The target is a RES domain-containing protein from Pseudomonadota, possibly a single domain of it.

Target sequence: MEVRNTQQRLEVAAIHRWSVAQVRLGLLEESPNWDADSPWHNSRFRDPASGQAWVVYVADHAWSGEVRLLDGRAPG

Starting antibody Fv, with the heavy chain (HC) and light chain (LC) each numbered sequentially: VH: QVQLVQSGAEVKKPGSSVKVSCKASGGSFSNSYVSWVRQAPGQGLEWMGGINPSDGYTNYAQKFQGRVTITADESSAYMELSSLRSEDTAVYYCATGTGRYSGGASIYWGQGTLVTVSS VL: DIQMTQSPSTLSASVGDRVTITCRASQNIKNRLAWYQQKPGKAPNLLIYKASTLQTGVPSRFSGSGSGTEFTLTISSLQPDDLATYYCQQAYDLYTFGQGTKVEVK

Modelled complex:
Amino acid sequence: MEVRNTQQRLEVAAIHRWSVAQVRLGLLEESPNWDADSPWHNSRFRDPASGQAWVVYVADHAWSGEVRLLDGRAPG
Amino acid sequence: QVQLVQSGAEVKKPGSSVKVSCKASGGSFSNSYVSWVRQAPGQGLEWMGGINPSDGYTNYAQKFQGRVTITADESSAYMELSSLRSEDTAVYYCATGTGRYSGGASIYWGQGTLVTVSS
Amino acid sequence: DIQMTQSPSTLSASVGDRVTITCRASQNIKNRLAWYQQKPGKAPNLLIYKASTLQTGVPSRFSGSGSGTEFTLTISSLQPDDLATYYCQQAYDLYTFGQGTKVEVK
Repeated sequence: MEVRNTQQRLEVAAIHRWSVAQVRLGLLEESPNWDADSPWHNSRFRDPASGQAWVVYVADHAWSGEVRLLDGRAPG
Repeated sequence: QVQLVQSGAEVKKPGSSVKVSCKASGGSFSNSYVSWVRQAPGQGLEWMGGINPSDGYTNYAQKFQGRVTITADESSAYMELSSLRSEDTAVYYCATGTGRYSGGASIYWGQGTLVTVSS
Repeated sequence: DIQMTQSPSTLSASVGDRVTITCRASQNIKNRLAWYQQKPGKAPNLLIYKASTLQTGVPSRFSGSGSGTEFTLTISSLQPDDLATYYCQQAYDLYTFGQGTKVEVK
């Protein structure tokens, strides 16, 4: 699956489900509650083979959520 | 700064419907959740439902399920309440905020629309 | 459905008093809690979001604390402009308001 920047509810959900599945297979690393000050459930995912990383903010009623590609820097 | 401007006061008979509008002035509802909240005379605030106008994601409070319909476009939201009763007499507010940063809190409120239901 | 229980329902205080209002959620809502002030004939006005973050333009005598199921709004020194009804609201699973706390002059 191609991971990209998005705030579209269905796309955020699809990227999140795929990312969690890859963690369960041992193919990605997950850092839960990566943005600890956020009111949104969130996780950072990292591909150890490429070093690519992204954060997922999980959608709810109030916000569609977000997937944001990271350059390996800490939040903020 | 977003201003929310609502349609004017209405007087309705029992059994009819009312549609209240809420227009965003000086901006749009982009990726914000618009809530409808009512307040009967002398009573507290009661959330009725809401919509995210950007994707049409819509929710209703269980109490109003089946009587309320909420719709929106980029700059306006609408709440229609059907089968009106006298206990639906209230001020109806629309409210929205900067969702992702506020944790869902409502920063901007419309001025309110008084709906009076009487025989 | 998340229930919000606010106490007290009415509070009498003098100008200069420290005022505390509490709000209890029926389940863990993290910090997804807002406080609003409402004066007669006006729309509610946001005071605090994310349990403890002060909205821009709100006087610093207002503060919020708590997480999970118990939350407080504190006014460190009550002013005449603070005489109003205060509502908590959870935003964790849809929205629920507390029943309100009317602050009156003693």

Nothing here was measured: all structures and outcomes are computed predictions.

## Variant 1: LC 32 and 50

LC Arg32→Thr together with LC Lys50→Ser is predicted to be very damaging relative to the starting design, our first reference. In that design, LC Arg32 in CDR-L1 lies against target Pro39 and Trp40 and forms a salt bridge with target Asp60, while LC Lys50 in CDR-L2 also touches Pro39. With both shortened, the antibody cannot be placed on the target with confidence. Small hydroxyl side chains probably lack the reach and charge for these contacts, though this pair does not separate the two effects.

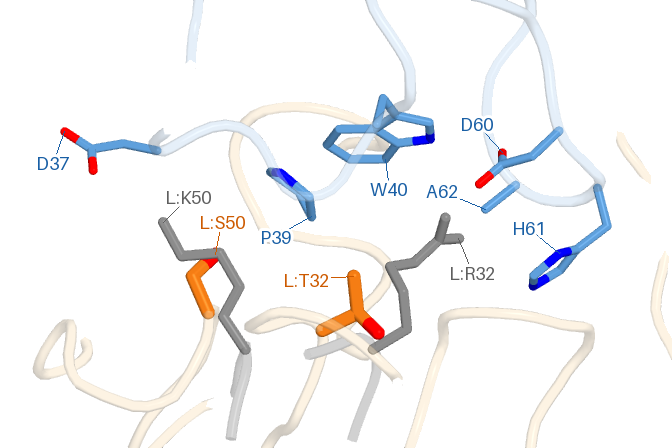
LC Arg32→Thr and LC Lys50→Ser, with old side chains in gray, new ones in orange, and target residues including Pro39, Trp40 and Asp60 in blue. Here and below, any dashes link polar atoms that lie close in one sampled model; the discussion ignores those that don't recur across predictions.

## Variant 2: HC 100 and LC 91

Combining HC Arg100→Leu with LC Ala91→Val ranks far lower than the reference. HC Arg100 in CDR-H3 makes a backbone hydrogen bond to target Trp40, rests on target Trp63 and pairs with target Glu66. LC Ala91 in CDR-L3 makes a backbone hydrogen bond to target His61. The variant gives no reliable complex to inspect. Leucine cannot form a salt bridge, and branched valine might crowd its loop, so either change could contribute.

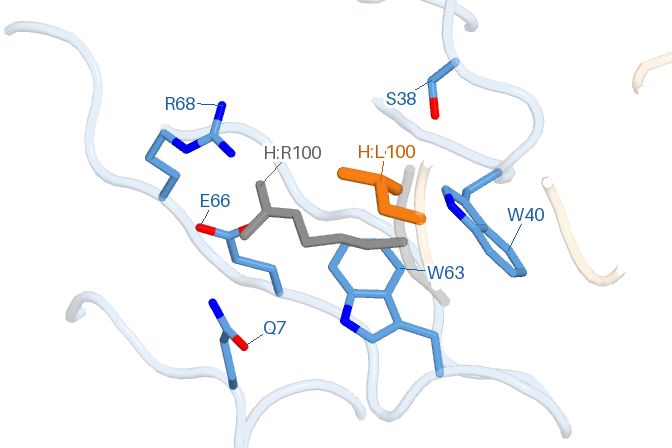
HC Arg100→Leu near target Trp40, Trp63, Glu66 and Arg68.

## Variant 3: LC 32

LC Arg32→Ser alone is expected to hurt badly. Once more, no dependable binding arrangement emerges. LC Lys50 is intact this time, so replacing the arginine is enough to cause the collapse. Arginine plausibly does two jobs here: its long side chain covers target Pro39 and Trp40, and its charged tip meets target Asp60. Serine is equipped for neither.

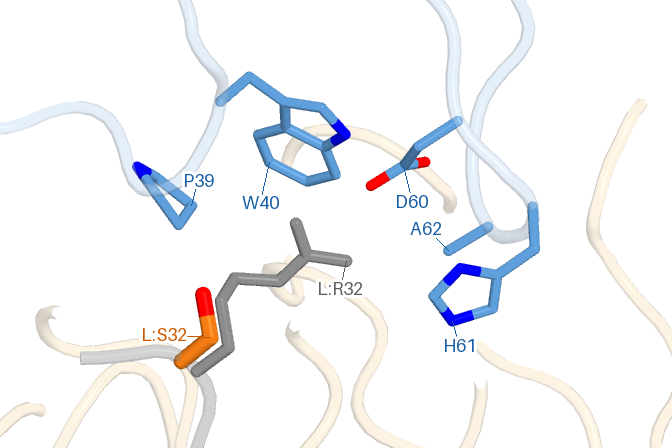
LC Arg32→Ser beside target Pro39, Trp40 and Asp60.

## Variant 4: LC 94

LC Leu94→Arg, in CDR-L3, is predicted to be harmful. Leucine both packs against target His61 and makes a backbone hydrogen bond to it, whereas arginine keeps only the bond. Elsewhere, HC Tyr57 loses its contact with that histidine, and HC Asn31 loses its hydrogen bonds to target Gln7 and Ser64. A compact hydrophobic side chain seems to seat the histidine ring better than a long charged one.

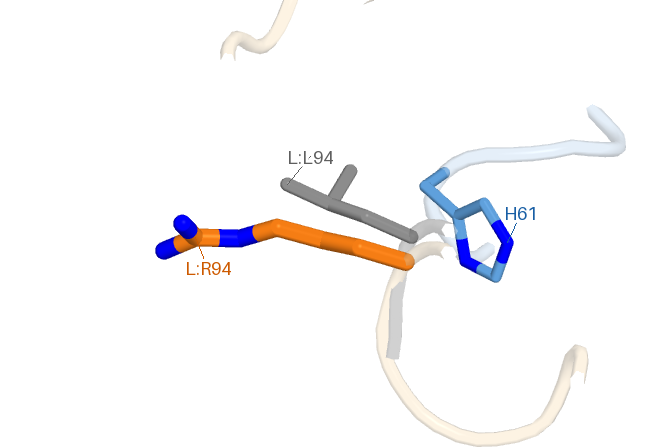
LC Leu94→Arg next to target His61.

## Variant 5: HC 100

On its own, HC Arg100→Leu is predicted to weaken binding. Leucine still touches target Trp63, but the salt bridge to target Glu66 and the backbone bond to target Trp40 disappear, as does the bond from HC Asn31 to target Gln7. The arginine sits near the like charge of target Arg68, yet relieving that repulsion apparently does not repay the losses. The drop is smaller than in variant 2, which suggests that LC Val91 adds harm there.

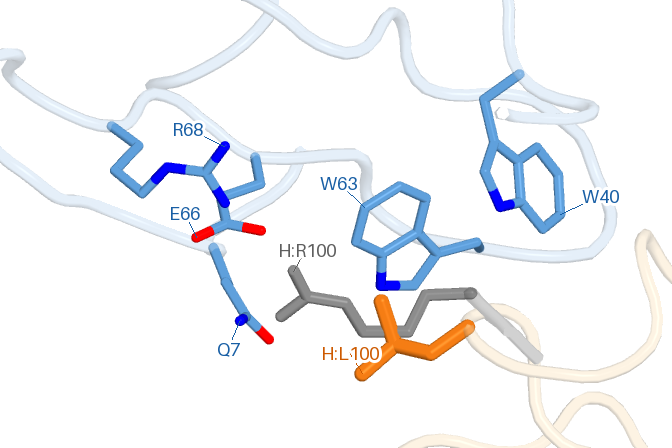
HC Arg100→Leu with target Gln7, Trp40, Trp63, Glu66 and Arg68.

## Variant 6: HC 100

HC Arg100→Phe ranks lower, leaving the starting design as the reference. Phenylalanine retains the backbone bond to target Trp40 and nestles among target Trp40, Tyr57 and Trp63. An aromatic ring looks a natural match for this cluster, but it cannot pair with target Glu66. The likely lesson is that the charge pair is worth more here than extra packing.

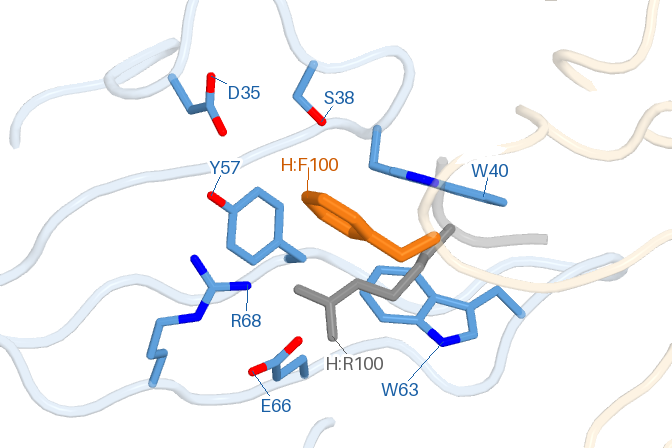
HC Arg100→Phe among target Trp40, Tyr57, Trp63 and Glu66.

## Variant 7: LC 91

LC Ala91→Ser is predicted to be advantageous and becomes the reference. Serine makes the same backbone hydrogen bond to target His61 as alanine, so the gains lie nearby. LC Asn31 now touches target Pro39, LC Arg32 hydrogen-bonds to that proline's backbone, and LC Tyr92 rests against target His41. The small polar side chain may help settle CDR-L1 and CDR-L3 against this target loop.

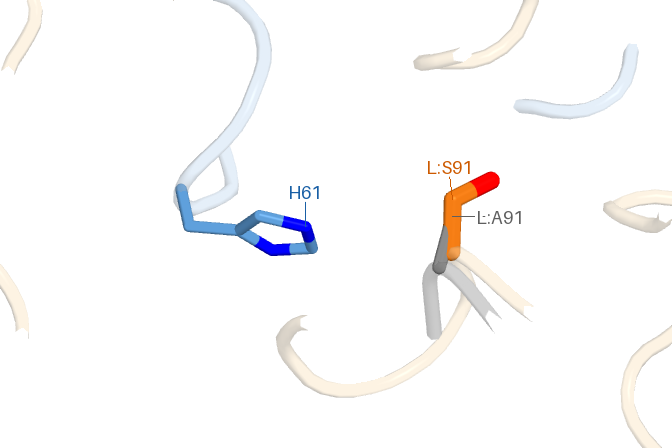
LC Ala91→Ser beside target His61.

## Variant 8: HC 33 and 100

HC Tyr33→Leu plus HC Arg100→Lys ranks higher, and both changes join LC Ser91 in the reference. In CDR-H1, the tyrosine contacts target His61 and Ala62. Leucine gives up the histidine, stays against the alanine and gains a main-chain to main-chain hydrogen bond with it, perhaps because a smaller side chain lets the backbones approach.

Lysine preserves arginine's interactions with target Trp40, Trp63 and Glu66 and adds packing against target Tyr57, although its charge lies near target Arg68. Both changes make chemical sense, but neither can be credited separately.

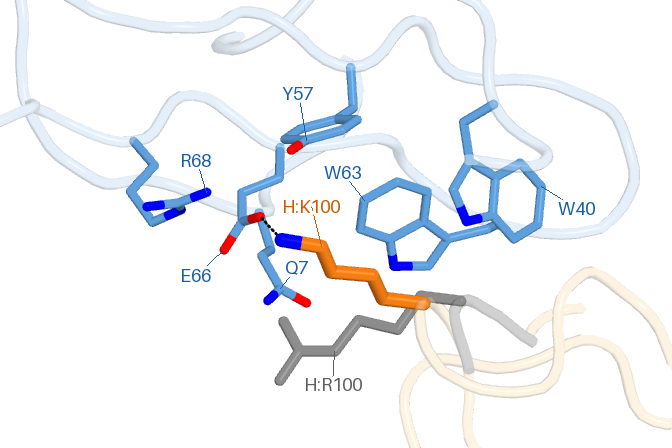
HC Arg100→Lys with target Trp40, Tyr57, Trp63, Glu66 and Arg68.

## Variant 9: HC 103 and LC 32

HC Gly103→Ala with LC Arg32→Pro is predicted to be severely harmful. The CDR-H3 glycine only grazes target Pro39 and Trp40, and alanine makes firmer contact with Pro39. LC Pro32 also touches target Pro39, but lacks arginine's bond to its backbone, the Trp40 packing and the Asp60 salt bridge.

The heavy chain picks up some packing on target Arg9, Trp40 and His61 while losing hydrogen bonds to target Gln7 and Trp40. Given variant 3, the missing arginine is the likelier cause, and the alanine's own effect remains unknown.

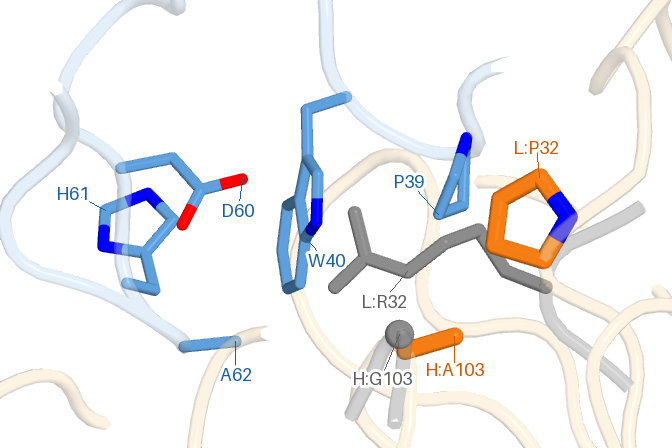
LC Arg32→Pro and HC Gly103→Ala near target Pro39, Trp40 and Asp60.

## Variant 10: HC 101

HC Tyr101→Glu is expected to help and is carried into the reference. Neither side chain at this CDR-H3 position keeps a stable contact with the target. The one gain is in another loop, where HC Asp55 now packs against its salt-bridge partner, target Arg9. The contacts do not really explain the improvement, although an indirect effect on loop shape or charge is possible.

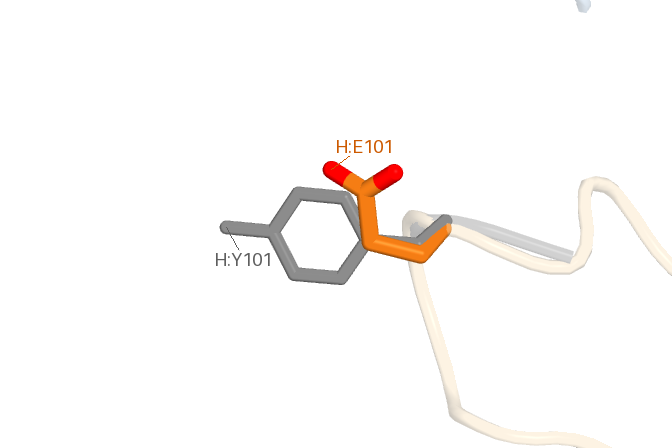
HC Tyr101→Glu, with no target residue near enough to be drawn.

## Variant 11: LC 32

LC Arg32→Leu is predicted to weaken binding drastically. In the reference, arginine engages target Pro39, Trp40 and Asp60, but with leucine no trustworthy placement is found. Leucine could in principle cover a ring, yet its side chain offers neither a hydrogen bond nor a charge. Hydrophobic bulk alone appears insufficient at this position.

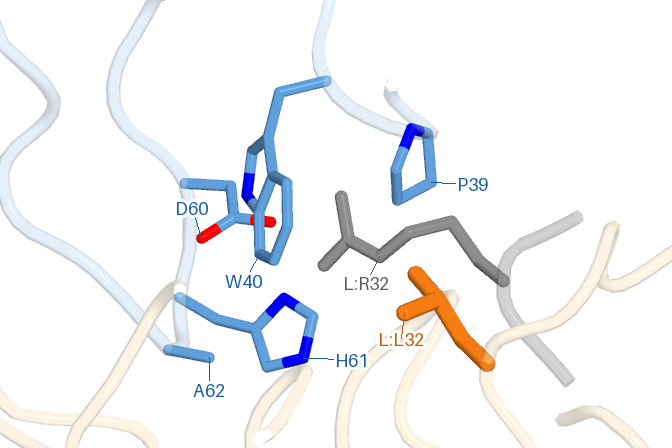
LC Arg32→Leu alongside target Pro39, Trp40 and Asp60.

## Variant 12: LC 32

With LC Arg32→Val, the design ranks far below the reference. Of arginine's interactions, valine retains only the packing against target Pro39. Other residues suffer too: LC Asn31 comes away from that proline, and LC Tyr92 loses a hydrogen bond to target His41. This suggests that the arginine also holds the surrounding light-chain surface in position.

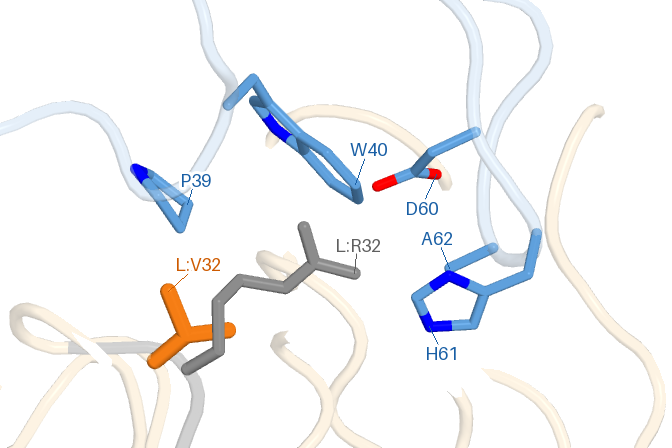
LC Arg32→Val with target Pro39, Trp40 and Asp60.

## Variant 13: HC 103 and LC 91

HC Gly103→Ile combined with the reversion LC Ser91→Ala is predicted to be highly damaging. Isoleucine presses on target Pro39 and Trp40, which glycine merely brushes, and alanine keeps the backbone bond to target His61. However, HC Leu33 loses both its packing and its hydrogen bond with target Ala62, and HC Asn31 lets go of target Gln7. The added bulk may wedge CDR-H1 away, but the variant also undoes a helpful change, so the blame cannot be assigned.

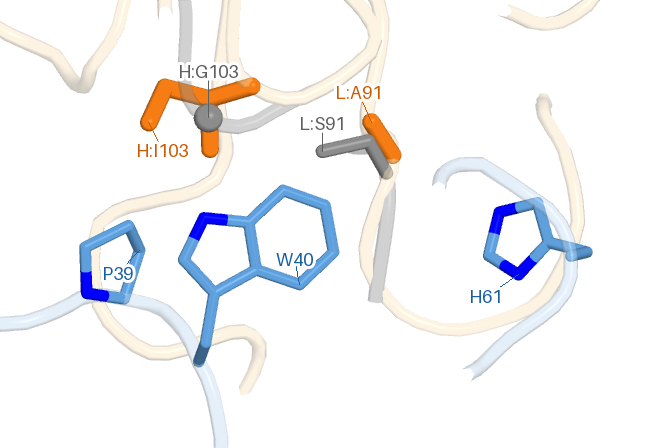
HC Gly103→Ile and LC Ser91→Ala near target Pro39, Trp40 and His61.

## Variant 14: HC 52 and 59

The CDR-H2 pair HC Asn52→Ser and HC Asn59→Ser is expected to hurt. HC Asn52 lightly touches target Arg9, Trp63 and Ser64, and its replacement reaches only Arg9. HC 59 skims target His61 either way. Although LC Lys30 gains a bond to the backbone of target Trp40, CDR-H1 loses its hydrogen bonds to target Gln7, Ala62 and Ser64. One or both asparagines may therefore support the neighbouring loop despite making little direct contact.

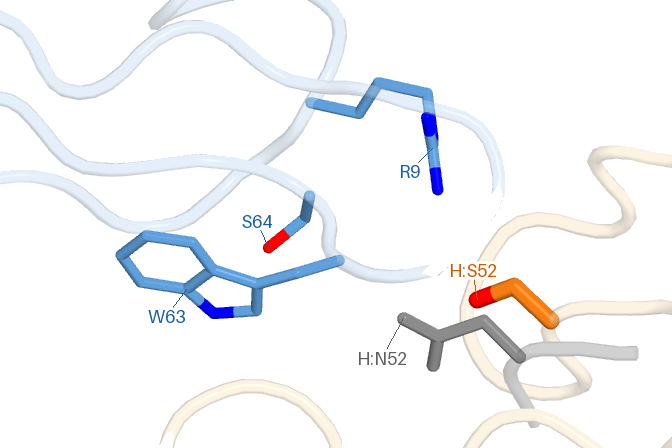
HC Asn52→Ser beside target Arg9, Trp63 and Ser64.

## Variant 15: HC 100

HC Lys100→His ranks lower than the reference. Histidine keeps the backbone bond to target Trp40 and packs against target Trp40, Tyr57 and Trp63. It even hydrogen-bonds to target Glu66, but this replaces a salt bridge. Since histidine is mostly uncharged at neutral pH, the result agrees with leucine and phenylalanine: the site seems to prefer a full positive charge on a long side chain.

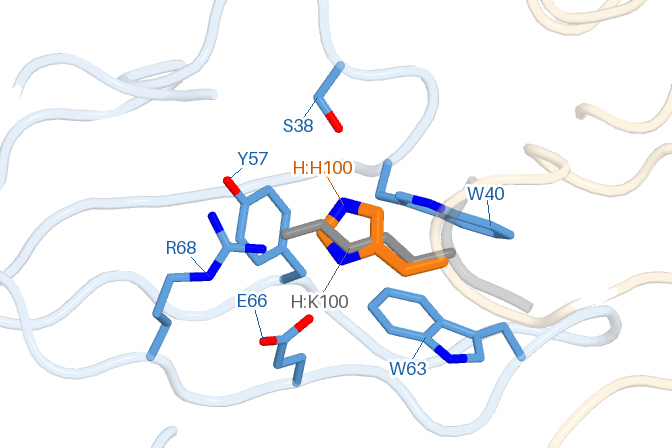
HC Lys100→His among target Trp40, Tyr57, Trp63 and Glu66.

## Variant 16: HC 99 and 107

HC Gly99→Ile with HC Ile107→Pro, both in CDR-H3, is predicted to be harmful and is not kept. Where glycine scarcely reaches target Trp40 and Trp63, isoleucine packs against both and against target Ala62. HC 107 has no lasting target contact before or after. Meanwhile, the hydrogen bonds from HC Leu33 to target Ala62 and from LC Arg32 to target Pro39 are lost. Crowding by isoleucine or a backbone constraint from proline could each be responsible.

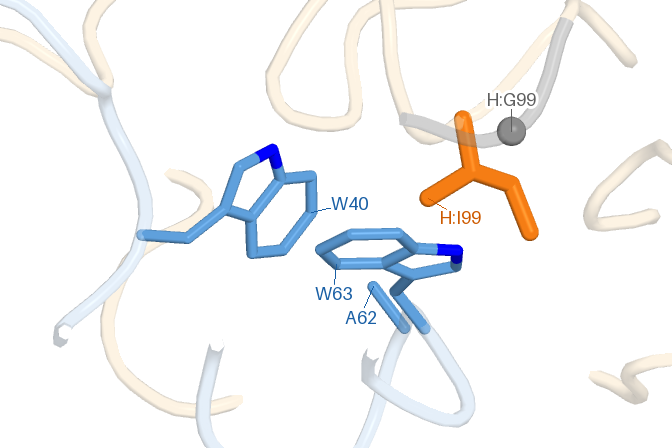
HC Gly99→Ile next to target Trp40, Ala62 and Trp63.

## The resulting design and what the target favors

The best design is variant 10, which ranks far higher than the start and has a confidently predicted interface. It carries HC Tyr33→Leu, HC Arg100→Lys, HC Tyr101→Glu and LC Ala91→Ser.

Final sequence: VH: QVQLVQSGAEVKKPGSSVKVSCKASGGSFSNSLVSWVRQAPGQGLEWMGGINPSDGYTNYAQKFQGRVTITADESSAYMELSSLRSEDTAVYYCATGTGKESGGASIYWGQGTLVTVSS VL: DIQMTQSPSTLSASVGDRVTITCRASQNIKNRLAWYQQKPGKAPNLLIYKASTLQTGVPSRFSGSGSGTEFTLTISSLQPDDLATYYCQQSYDLYTFGQGTKVEVK

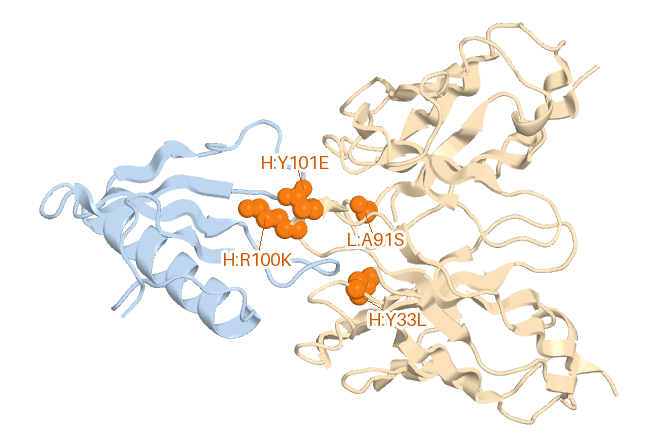
The whole final complex, with the target in pale blue, the binder in pale orange and side chains that differ from the start as orange spheres.

The predictions favor two long, positively charged side chains, each lying along target rings and ending at an acid. LC 32 calls for arginine, which covers target Pro39 and Trp40 and pairs with Asp60. HC 100 calls for lysine or arginine, which rests on target Trp63 and pairs with Glu66.

Around target His61 and Ala62, the favored arrangement has serine at LC 91, hydrophobic leucine at LC 94, and tyrosines at LC 95 and HC 57. It also has HC Leu33, tested only alongside HC Lys100. At the edges, HC Asn31 bonds to target Gln7 and Ser64, HC Asp55 pairs with target Arg9, and LC Lys30, Asn31, Lys50 and Tyr92 line the target loop from Asp37 to His41. Glutamate is preferred to tyrosine at HC 101, for unclear reasons.

The same predictions argue against replacing LC Arg32, removing the charge at HC 100, putting arginine at LC 94 or shortening HC Asn52 and Asn59 together. Glycine is the safer choice at HC 99 and 103, although larger residues there appear only in paired changes. On this target, extra packing repeatedly fails to make up for lost salt bridges and hydrogen bonds.